# Fitting a nanobody to a helical Sel1 repeat surface

The site on this Sel1 repeat family protein, from an unclassified Acinetobacter, is mostly helical and mixes hydrophobic side chains with acids, bases and amides. A binder has to cover the greasy parts without burying polar groups that lack a partner. Here a nanobody is edited one trial at a time, and each variant is compared with the best design so far, called the reference. All structures and binding outcomes are computed predictions, with no affinity measurements behind them.

The target: MNFRLYFLPLVIVFFLSSCSSSSSEPLILSEQQEKNILNEYKGLLEKKKYEKAYKKLLTLENVNNISSYAKNELGNFYENGIYVDKNLDSALKYYAEAGNENYIPAIYNVGRVRLEQGYYTEAASIFKEIENRFLS

The starting nanobody: QVQLQESGGGLVQAGGSLRLSCAVSGITFFLAIMYWYRQAPGKQRELVAIIDVANSTKYADSAKGRFTISRDNTKNTVYLQMDNLKPEDTAVYYCNALYQGENYWGQGTQVTVSS

Structure prediction before any mutation:
Amino acid sequence: MNFRLYFLPLVIVFFLSSCSSSSSEPLILSEQQEKNILNEYKGLLEKKKYEKAYKKLLTLENVNNISSYAKNELGNFYENGIYVDKNLDSALKYYAEAGNENYIPAIYNVGRVRLEQGYYTEAASIFKEIENRFLS
Amino acid sequence: QVQLQESGGGLVQAGGSLRLSCAVSGITFFLAIMYWYRQAPGKQRELVAIIDVANSTKYADSAKGRFTISRDNTKNTVYLQMDNLKPEDTAVYYCNALYQGENYWGQGTQVTVSS
Repeated sequence: MNFRLYFLPLVIVFFLSSCSSSSSEPLILSEQQEKNILNEYKGLLEKKKYEKAYKKLLTLENVNNISSYAKNELGNFYENGIYVDKNLDSALKYYAEAGNENYIPAIYNVGRVRLEQGYYTEAASIFKEIENRFLS
Repeated sequence: QVQLQESGGGLVQAGGSLRLSCAVSGITFFLAIMYWYRQAPGKQRELVAIIDVANSTKYADSAKGRFTISRDNTKNTVYLQMDNLKPEDTAVYYCNALYQGENYWGQGTQVTVSS
């Protein structure tokens, strides 16, 4: 059964019911697929294709095993204003999301940003927590 | 053993102020998004305020301009400053932490505002 173009008022896509459901679930990748995706992204960085790299990262936020890395990289883009305007609040949010997935480099990055913001006692507490909890 | 302990509730006259505290242990507090909820008798629990890891805040319409959420990451504590209290603010107030995909709840503290 052929559906007419959406310019026709009588075209109803009733058997194409909601394709919206699965986009929220993490994709699980093989080890080789993970390596290929990471090499592609790193290649974009090496060629300074920052817009493409940024947009690539957005597609990887829900890919299991890559999600934390992608969020940490997005944090770096906002922290340093790469392709996007520098925004430490956005950087902290991305780093914390990665840190909540137990990605230790992102937790260090939370501490570094708090240090840059002048919250020295908080930053010291973060670094001590990492040392005591995640590196032992 | 994640523990959230609210305090600072009580009886107050309309127009008065209270400061609620929630002490948190058993999580990496600075990675958590912190919430205050409240539940009045016979009503559903409703969101009051949010503070994220960057100290960005959001408020329910009923709380805007009167309530202030804050956090102290060196004390693992979130606060709710409630000013210009109204009888409609009478509820049990709950602290909630979203941490590593899980929600943790305190036992609640009663706030009663008399007219």

Numbering runs sequentially along each chain, without an antibody numbering scheme. Edits are always on the binder.

## CDR1 and its neighbours

Trial 1 changes Thr28 to Arg and Tyr99 to Ser. This binder is predicted to engage the target more tightly than the starting design. Thr28 hydrogen bonded to target Arg133. In a shifted pose, Arg28 forms a salt bridge with target Glu129, hydrogen bonds to Asn102 and lies against Ile107, though it sits near the like charge of Arg133. Position 99, in CDR3, only grazes the target before and after. The arginine looks the likelier contributor, but the edits are not separated, and both enter the reference.

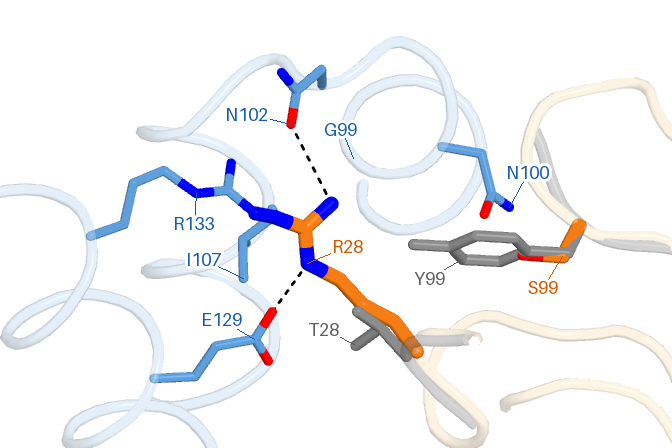
Thr28 to Arg and Tyr99 to Ser near target Asn100, Asn102, Glu129 and Arg133, with the old binder laid onto the new pose; old side chains are gray, new ones orange and target residues blue. The close-ups each come from a single predicted structure, whose polar contacts are dashed; only those that persist from model to model count as bonds in the text.

Trial 2 combines Leu31 to Phe, Ile33 to Thr, Tyr35 to Trp and Ser56 to Asp. The result is a large loss of predicted affinity, with no reliable pose. Leu31 had nestled against target Ala96, Gly99 and Ile107, while the other positions made little or no contact. Crowding at 31 is plausible but not isolated.

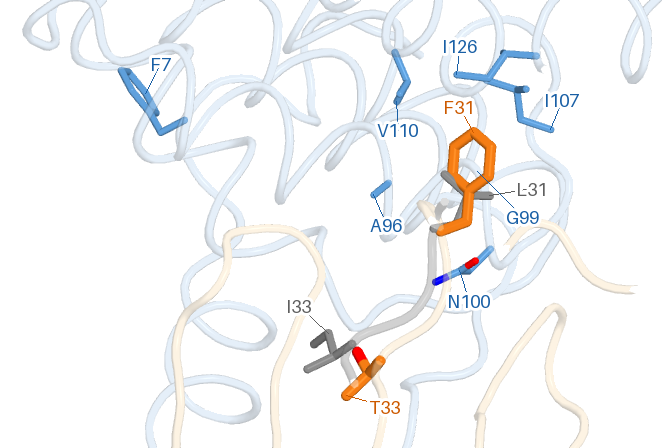
Leu31 to Phe and Ile33 to Thr, with target Ala96, Gly99 and Ile107.

Trial 3 makes Tyr35 to Arg, Ile50 to Leu, Ala54 to Phe and Asn96 to Arg. Predicted binding falls sharply, and the complex cannot be modelled with confidence. Only Ala54, in CDR2, had steady contacts, with target Asp89, Leu92 and Lys93. A ring may not fit there, or the other edits may disturb the nanobody itself.

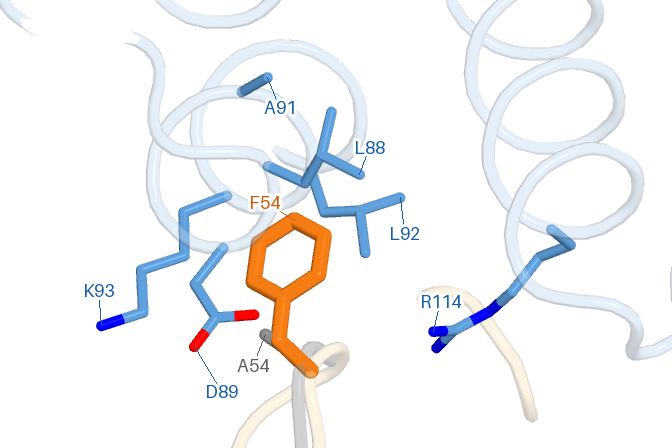
Ala54 to Phe, laid onto the earlier pose beside target Asp89, Leu92 and Lys93.

Trial 4 changes only Leu31 to Tyr. With this edit, the binder is expected to bind far more loosely. No dependable pose remains to replace leucine's packing and its backbone hydrogen bond to target Asn100. The spot over target Ala96 and Gly99 seems to require a particular shape that a rigid phenol ring lacks.

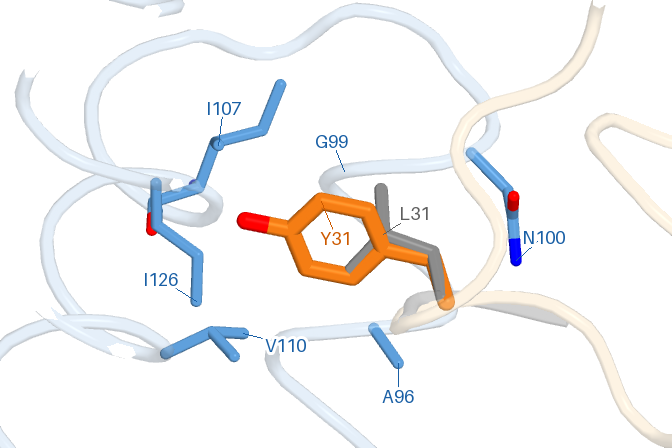
Leu31 to Tyr, laid onto the earlier pose near target Ala96, Gly99, Asn100 and Ile107.

## Across the three loops

Trial 5 changes Val53 to Ile in CDR2. The variant behaves as a weaker binder in the prediction. Position 53 keeps target Ala96 and a backbone hydrogen bond to Arg114, but trades Lys93 for Leu92. The pose moves, and binder Gln100 loses its backbone hydrogen bond to target Asn100. One extra carbon may be enough to unseat a distant loop.

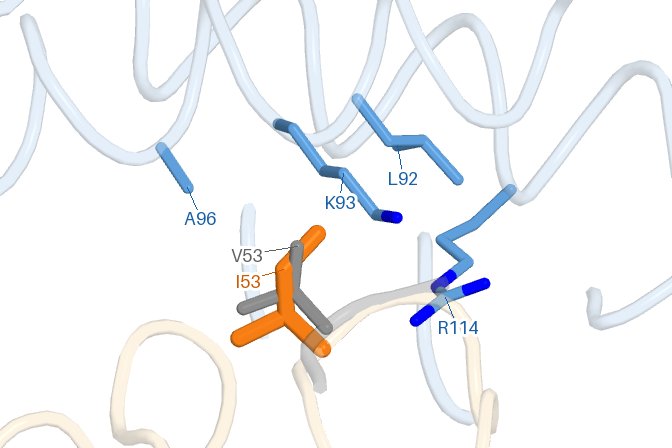
Val53 to Ile among target Leu92, Lys93, Ala96 and Arg114.

Trial 6 brings Phe30 to His, Leu31 to Val, Ile50 to Pro and Asn96 to Asp. This binder is predicted to hold the target far less tightly than the reference, and it finds no convincing pose. Phe30 had covered target Ile107, Val110 and Ile126, so a more polar ring beside a shortened residue 31 probably weakens the hydrophobic contact. Positions 50 and 96 had no steady contacts, though proline could strain the fold.

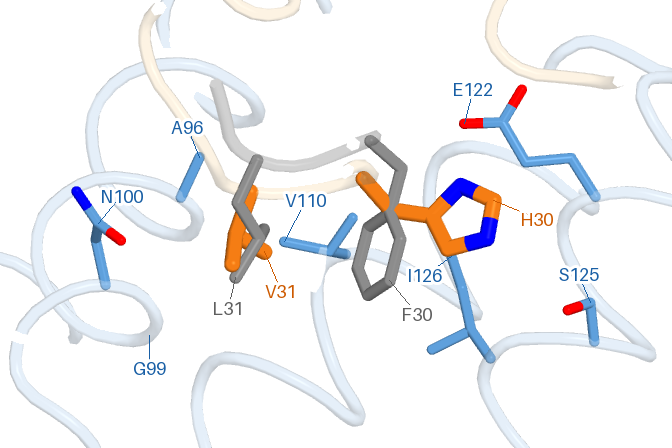
Phe30 to His and Leu31 to Val, with target Ala96, Val110 and Ile126.

Trial 7 changes Gly101 to Lys in CDR3, for a gain in predicted affinity. Glycine had no steady contact, whereas lysine reaches target Glu101 and forms a salt bridge as the pose adjusts. Pairing with that acid is a likely source of the gain, and Lys101 joins the reference.

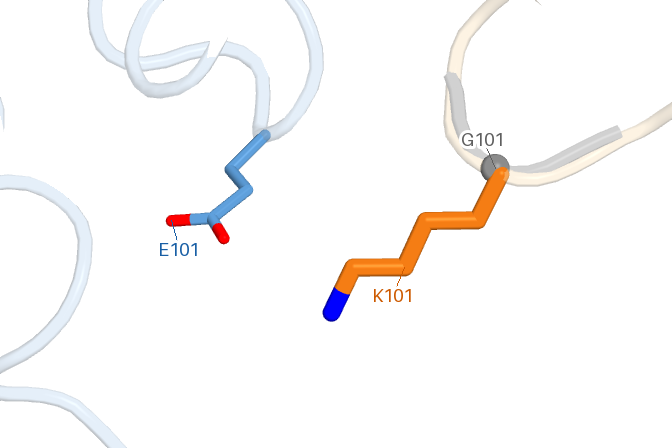
Gly101 to Lys beside target Glu101.

Trial 8 combines Phe29 to Pro, Ala54 to Thr, Leu98 to Glu and Gln100 to Asn. Modelled binding goes up against the reference. Binder Gln100 had touched target Asn100 and hydrogen bonded to it through the backbone. The shorter Asn100 still bonds to that residue, and also rests on target Glu97 and bonds to its backbone. Thr54 keeps alanine's contacts with target Asp89 and Leu92, while positions 29 and 98 still have no steady partner.

The pose shifts too. Binder Leu31 gains target Val110, and binder Asn55 gains Tyr119 and a hydrogen bond to Glu122. The salt bridge from binder Asp52 to target Lys93 goes, as does some framework packing. This trial cannot apportion the credit, and all four edits carry forward.

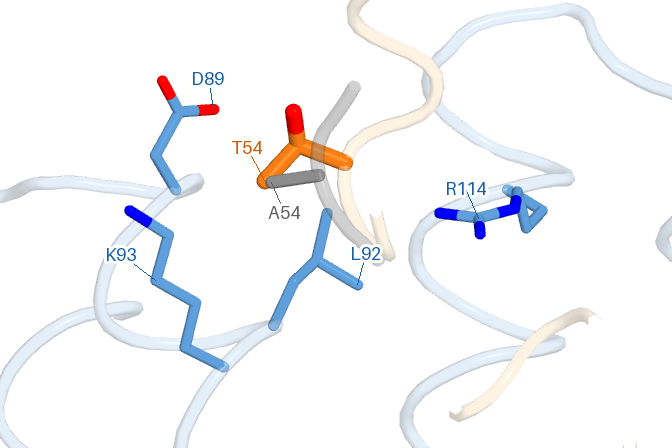
Ala54 to Thr near target Asp89, Leu92, Lys93 and Arg114.

## Along the target's helices

Trial 9 makes Arg28 to Leu and Val53 to Thr. With both in place, the binder is expected to bind more loosely. Leu28 still touches target Glu129 but gives up the salt bridge, the Asn102 hydrogen bond and the Ile107 contact. Thr53 loses target Lys93, and binder Leu31 slips off Val110. Either edit could be responsible.

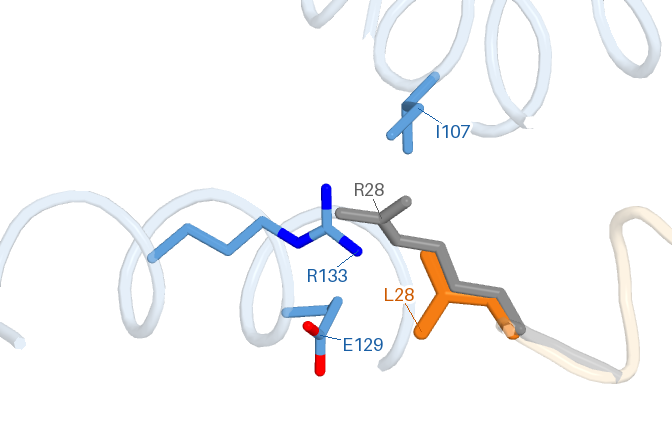
Arg28 to Leu near target Ile107, Glu129 and Arg133, with the old binder laid onto the new pose.

Trial 10 changes Arg28 to Asp alone. The variant is modelled as a badly compromised binder with no trustworthy pose. Aspartate might seem a good partner for target Arg133, but it lacks arginine's reach and would bring a negative charge toward Glu129. That acid appears to matter more than the nearby base.

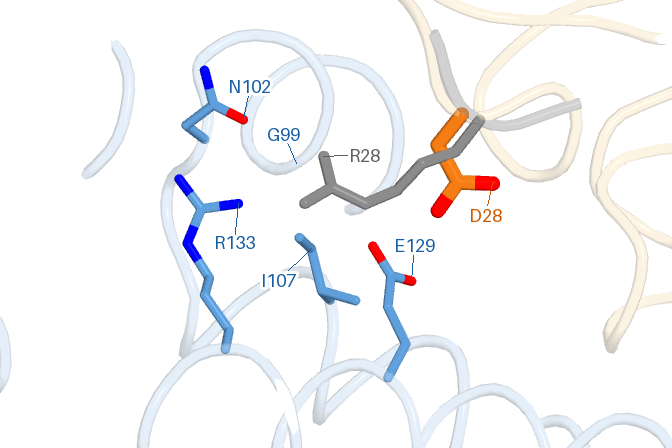
Arg28 to Asp, laid onto the earlier pose near target Asn102, Glu129 and Arg133.

Trial 11 combines Arg28 to Asn, Leu31 to Val, Val53 to Asp and Asn100 to His. This binder is predicted to engage much less tightly, and its placement is uncertain. The edits remove the charge paired with target Glu129, shorten the side chain on Ile107, put an acid by Ala96 and replace the amide at Glu97. No single cause can be picked out.

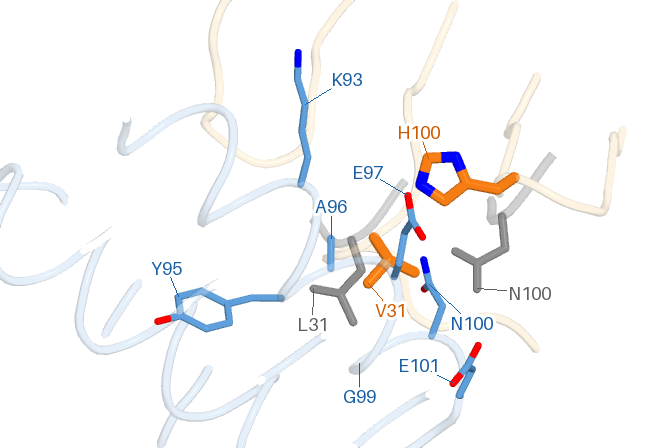
Asn100 to His and Leu31 to Val, laid onto the earlier pose near target Ala96, Glu97 and Asn100.

Trial 12 changes Phe30 to Gln, and predicted affinity drops steeply. No credible pose survives. Target Ile107, Val110 and Ile126 offer the phenyl ring a hydrocarbon bed, where an amide would likely shed its water and find no hydrogen bond in return.

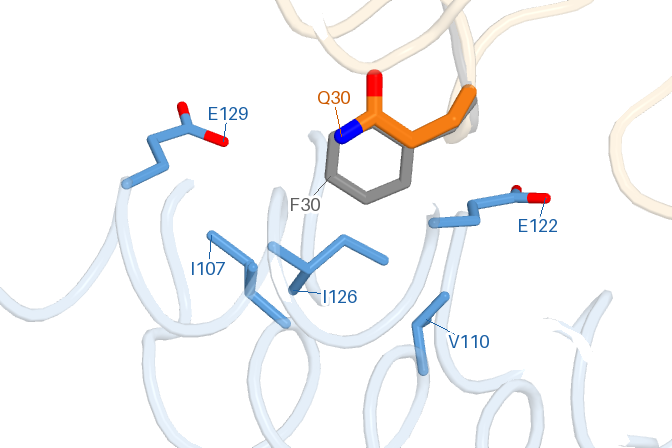
Phe30 to Gln by target Ile107, Val110 and Ile126.

Trial 13 pairs Leu31 to Met with Thr54 to Arg. Computed binding is far down on the reference, without a settled pose. Methionine is hydrophobic but lacks the branching leucine had against target Ile107 and Val110. Arginine could in principle pair with target Asp89, yet may be too bulky beside Leu92. Their effects cannot be separated.

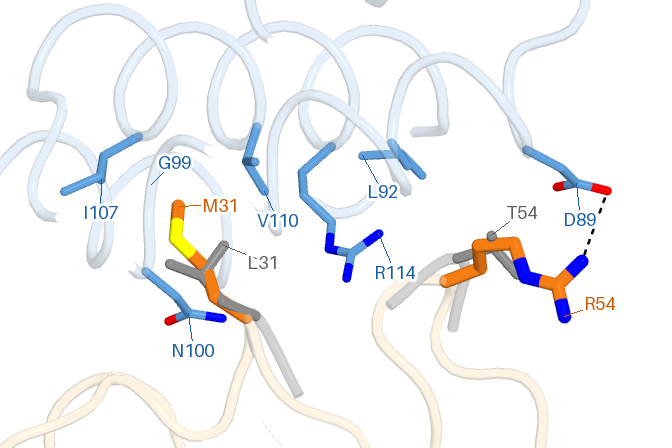
Leu31 to Met and Thr54 to Arg, with target Asp89, Leu92, Ile107 and Val110.

## The CDR2 and CDR3 contacts

Trial 14 changes Ser99 to His. With histidine there, the binder is expected to bind far more loosely. Ser99 by now hydrogen bonds to target Asn100, while His99 merely leans on it. The neighbouring binder Asn100 also loses its hold on target Glu97 and Asn100, suggesting that the ring displaces this stretch of CDR3.

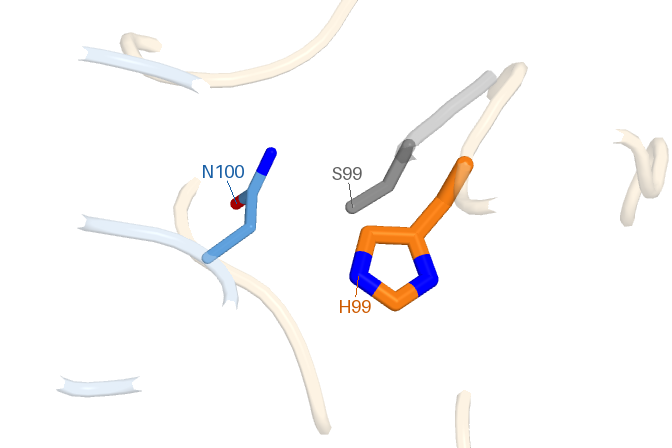
Ser99 to His beside target Asn100.

Trial 15 changes Thr54 to Ile. The variant behaves as a much poorer binder in the model. Isoleucine keeps target Asp89 and Leu92 and adds Lys93, but binder Leu31 loses Ile107. Extra bulk at CDR2 may cost packing at CDR1, although the contacts only partly explain so large a drop.

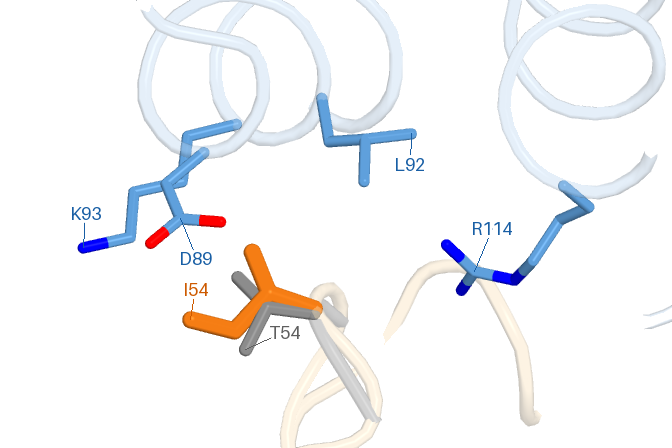
Thr54 to Ile near target Asp89, Leu92 and Lys93, with the old binder laid onto the new pose.

Trial 16 changes Asn55 to Ser in CDR2. This binder is predicted to engage the target far less tightly. Serine keeps the hydrogen bonds to target Arg114 and Glu122 but no longer rests on Tyr119. Binder Phe30 loses Val110 and binder Arg28 loses Asn102, and new contacts with target Arg114, Ser125 and Arg133 apparently do not compensate. Asparagine's shape seems to matter along with its polarity.

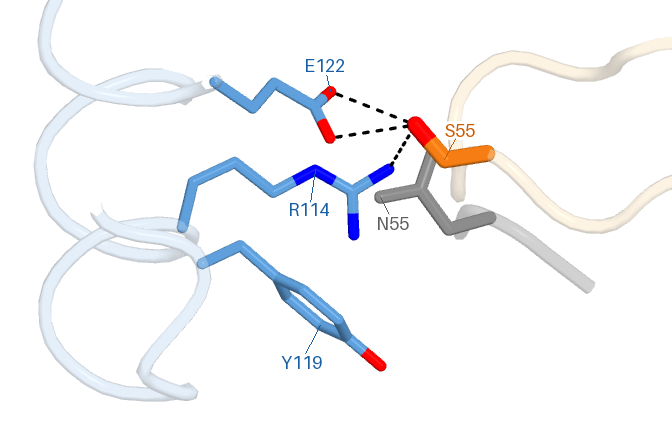
Asn55 to Ser among target Arg114, Tyr119 and Glu122.

Trial 17 returns binder Asn100 to Gln, at a loss in predicted affinity. Glutamine still touches target Asn100 but loses the hydrogen bond to it and all contact with Glu97. The extra methylene probably carries the amide past its partners, which supports a role for Asn100 in trial 8.

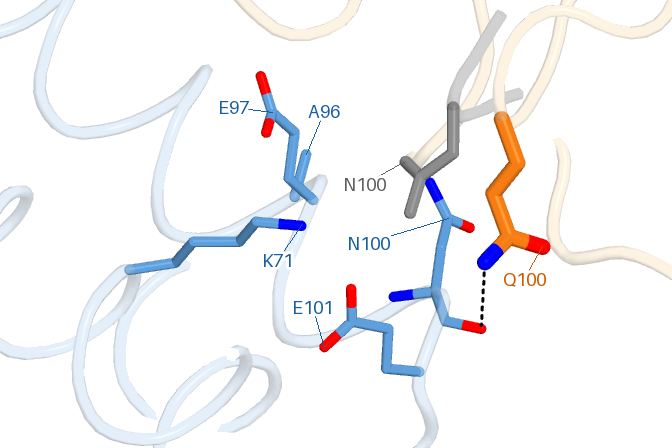
Asn100 to Gln near target Glu97 and Asn100.

## What this target wants

The best design is the one from trial 8. It has a confidently modelled interface and is predicted to bind far better than the start.

Its sequence: QVQLQESGGGLVQAGGSLRLSCAVSGIRPFLAIMYWYRQAPGKQRELVAIIDVTNSTKYADSAKGRFTISRDNTKNTVYLQMDNLKPEDTAVYYCNAESNKENYWGQGTQVTVSS

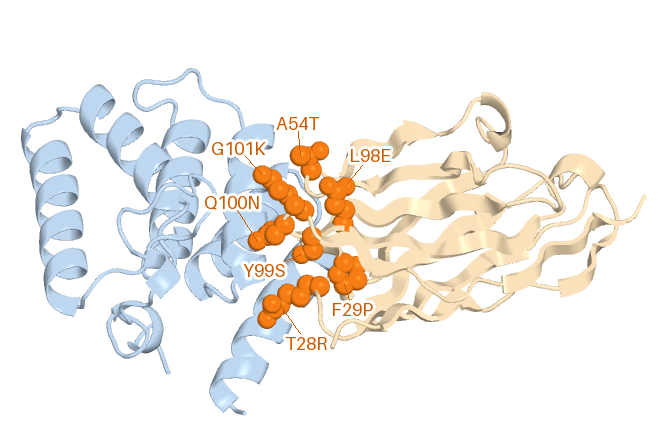
The whole final complex, with the target pale blue, the binder pale orange and side chains that differ from the start as orange spheres.

The predictions favor a hydrophobic centre, with binder Phe30 and Leu31 covering target Ala96, Ile107, Val110 and Ile126. Beside it, they favor a long, positive side chain at binder position 28, facing target Glu129.

In CDR2, they favor compact Val53 and Thr54 against the target helix running from Asp89 to Ala96, and Asn55 meeting target Arg114, Tyr119 and Glu122. Framework Arg71 also pairs with that glutamate. In CDR3, small polar Ser99 and Asn100 suit target Asn100 and Glu97. Lys101 improved predicted binding on arrival, though its salt bridge is not among the final contacts.

The predictions disfavor an acid at 28, glutamine at 30, tyrosine at 31, larger side chains at 53, 54, 99 or 100, and trimming 55 to serine. An edit that keeps or adds local contacts can still cost the binder its fit elsewhere.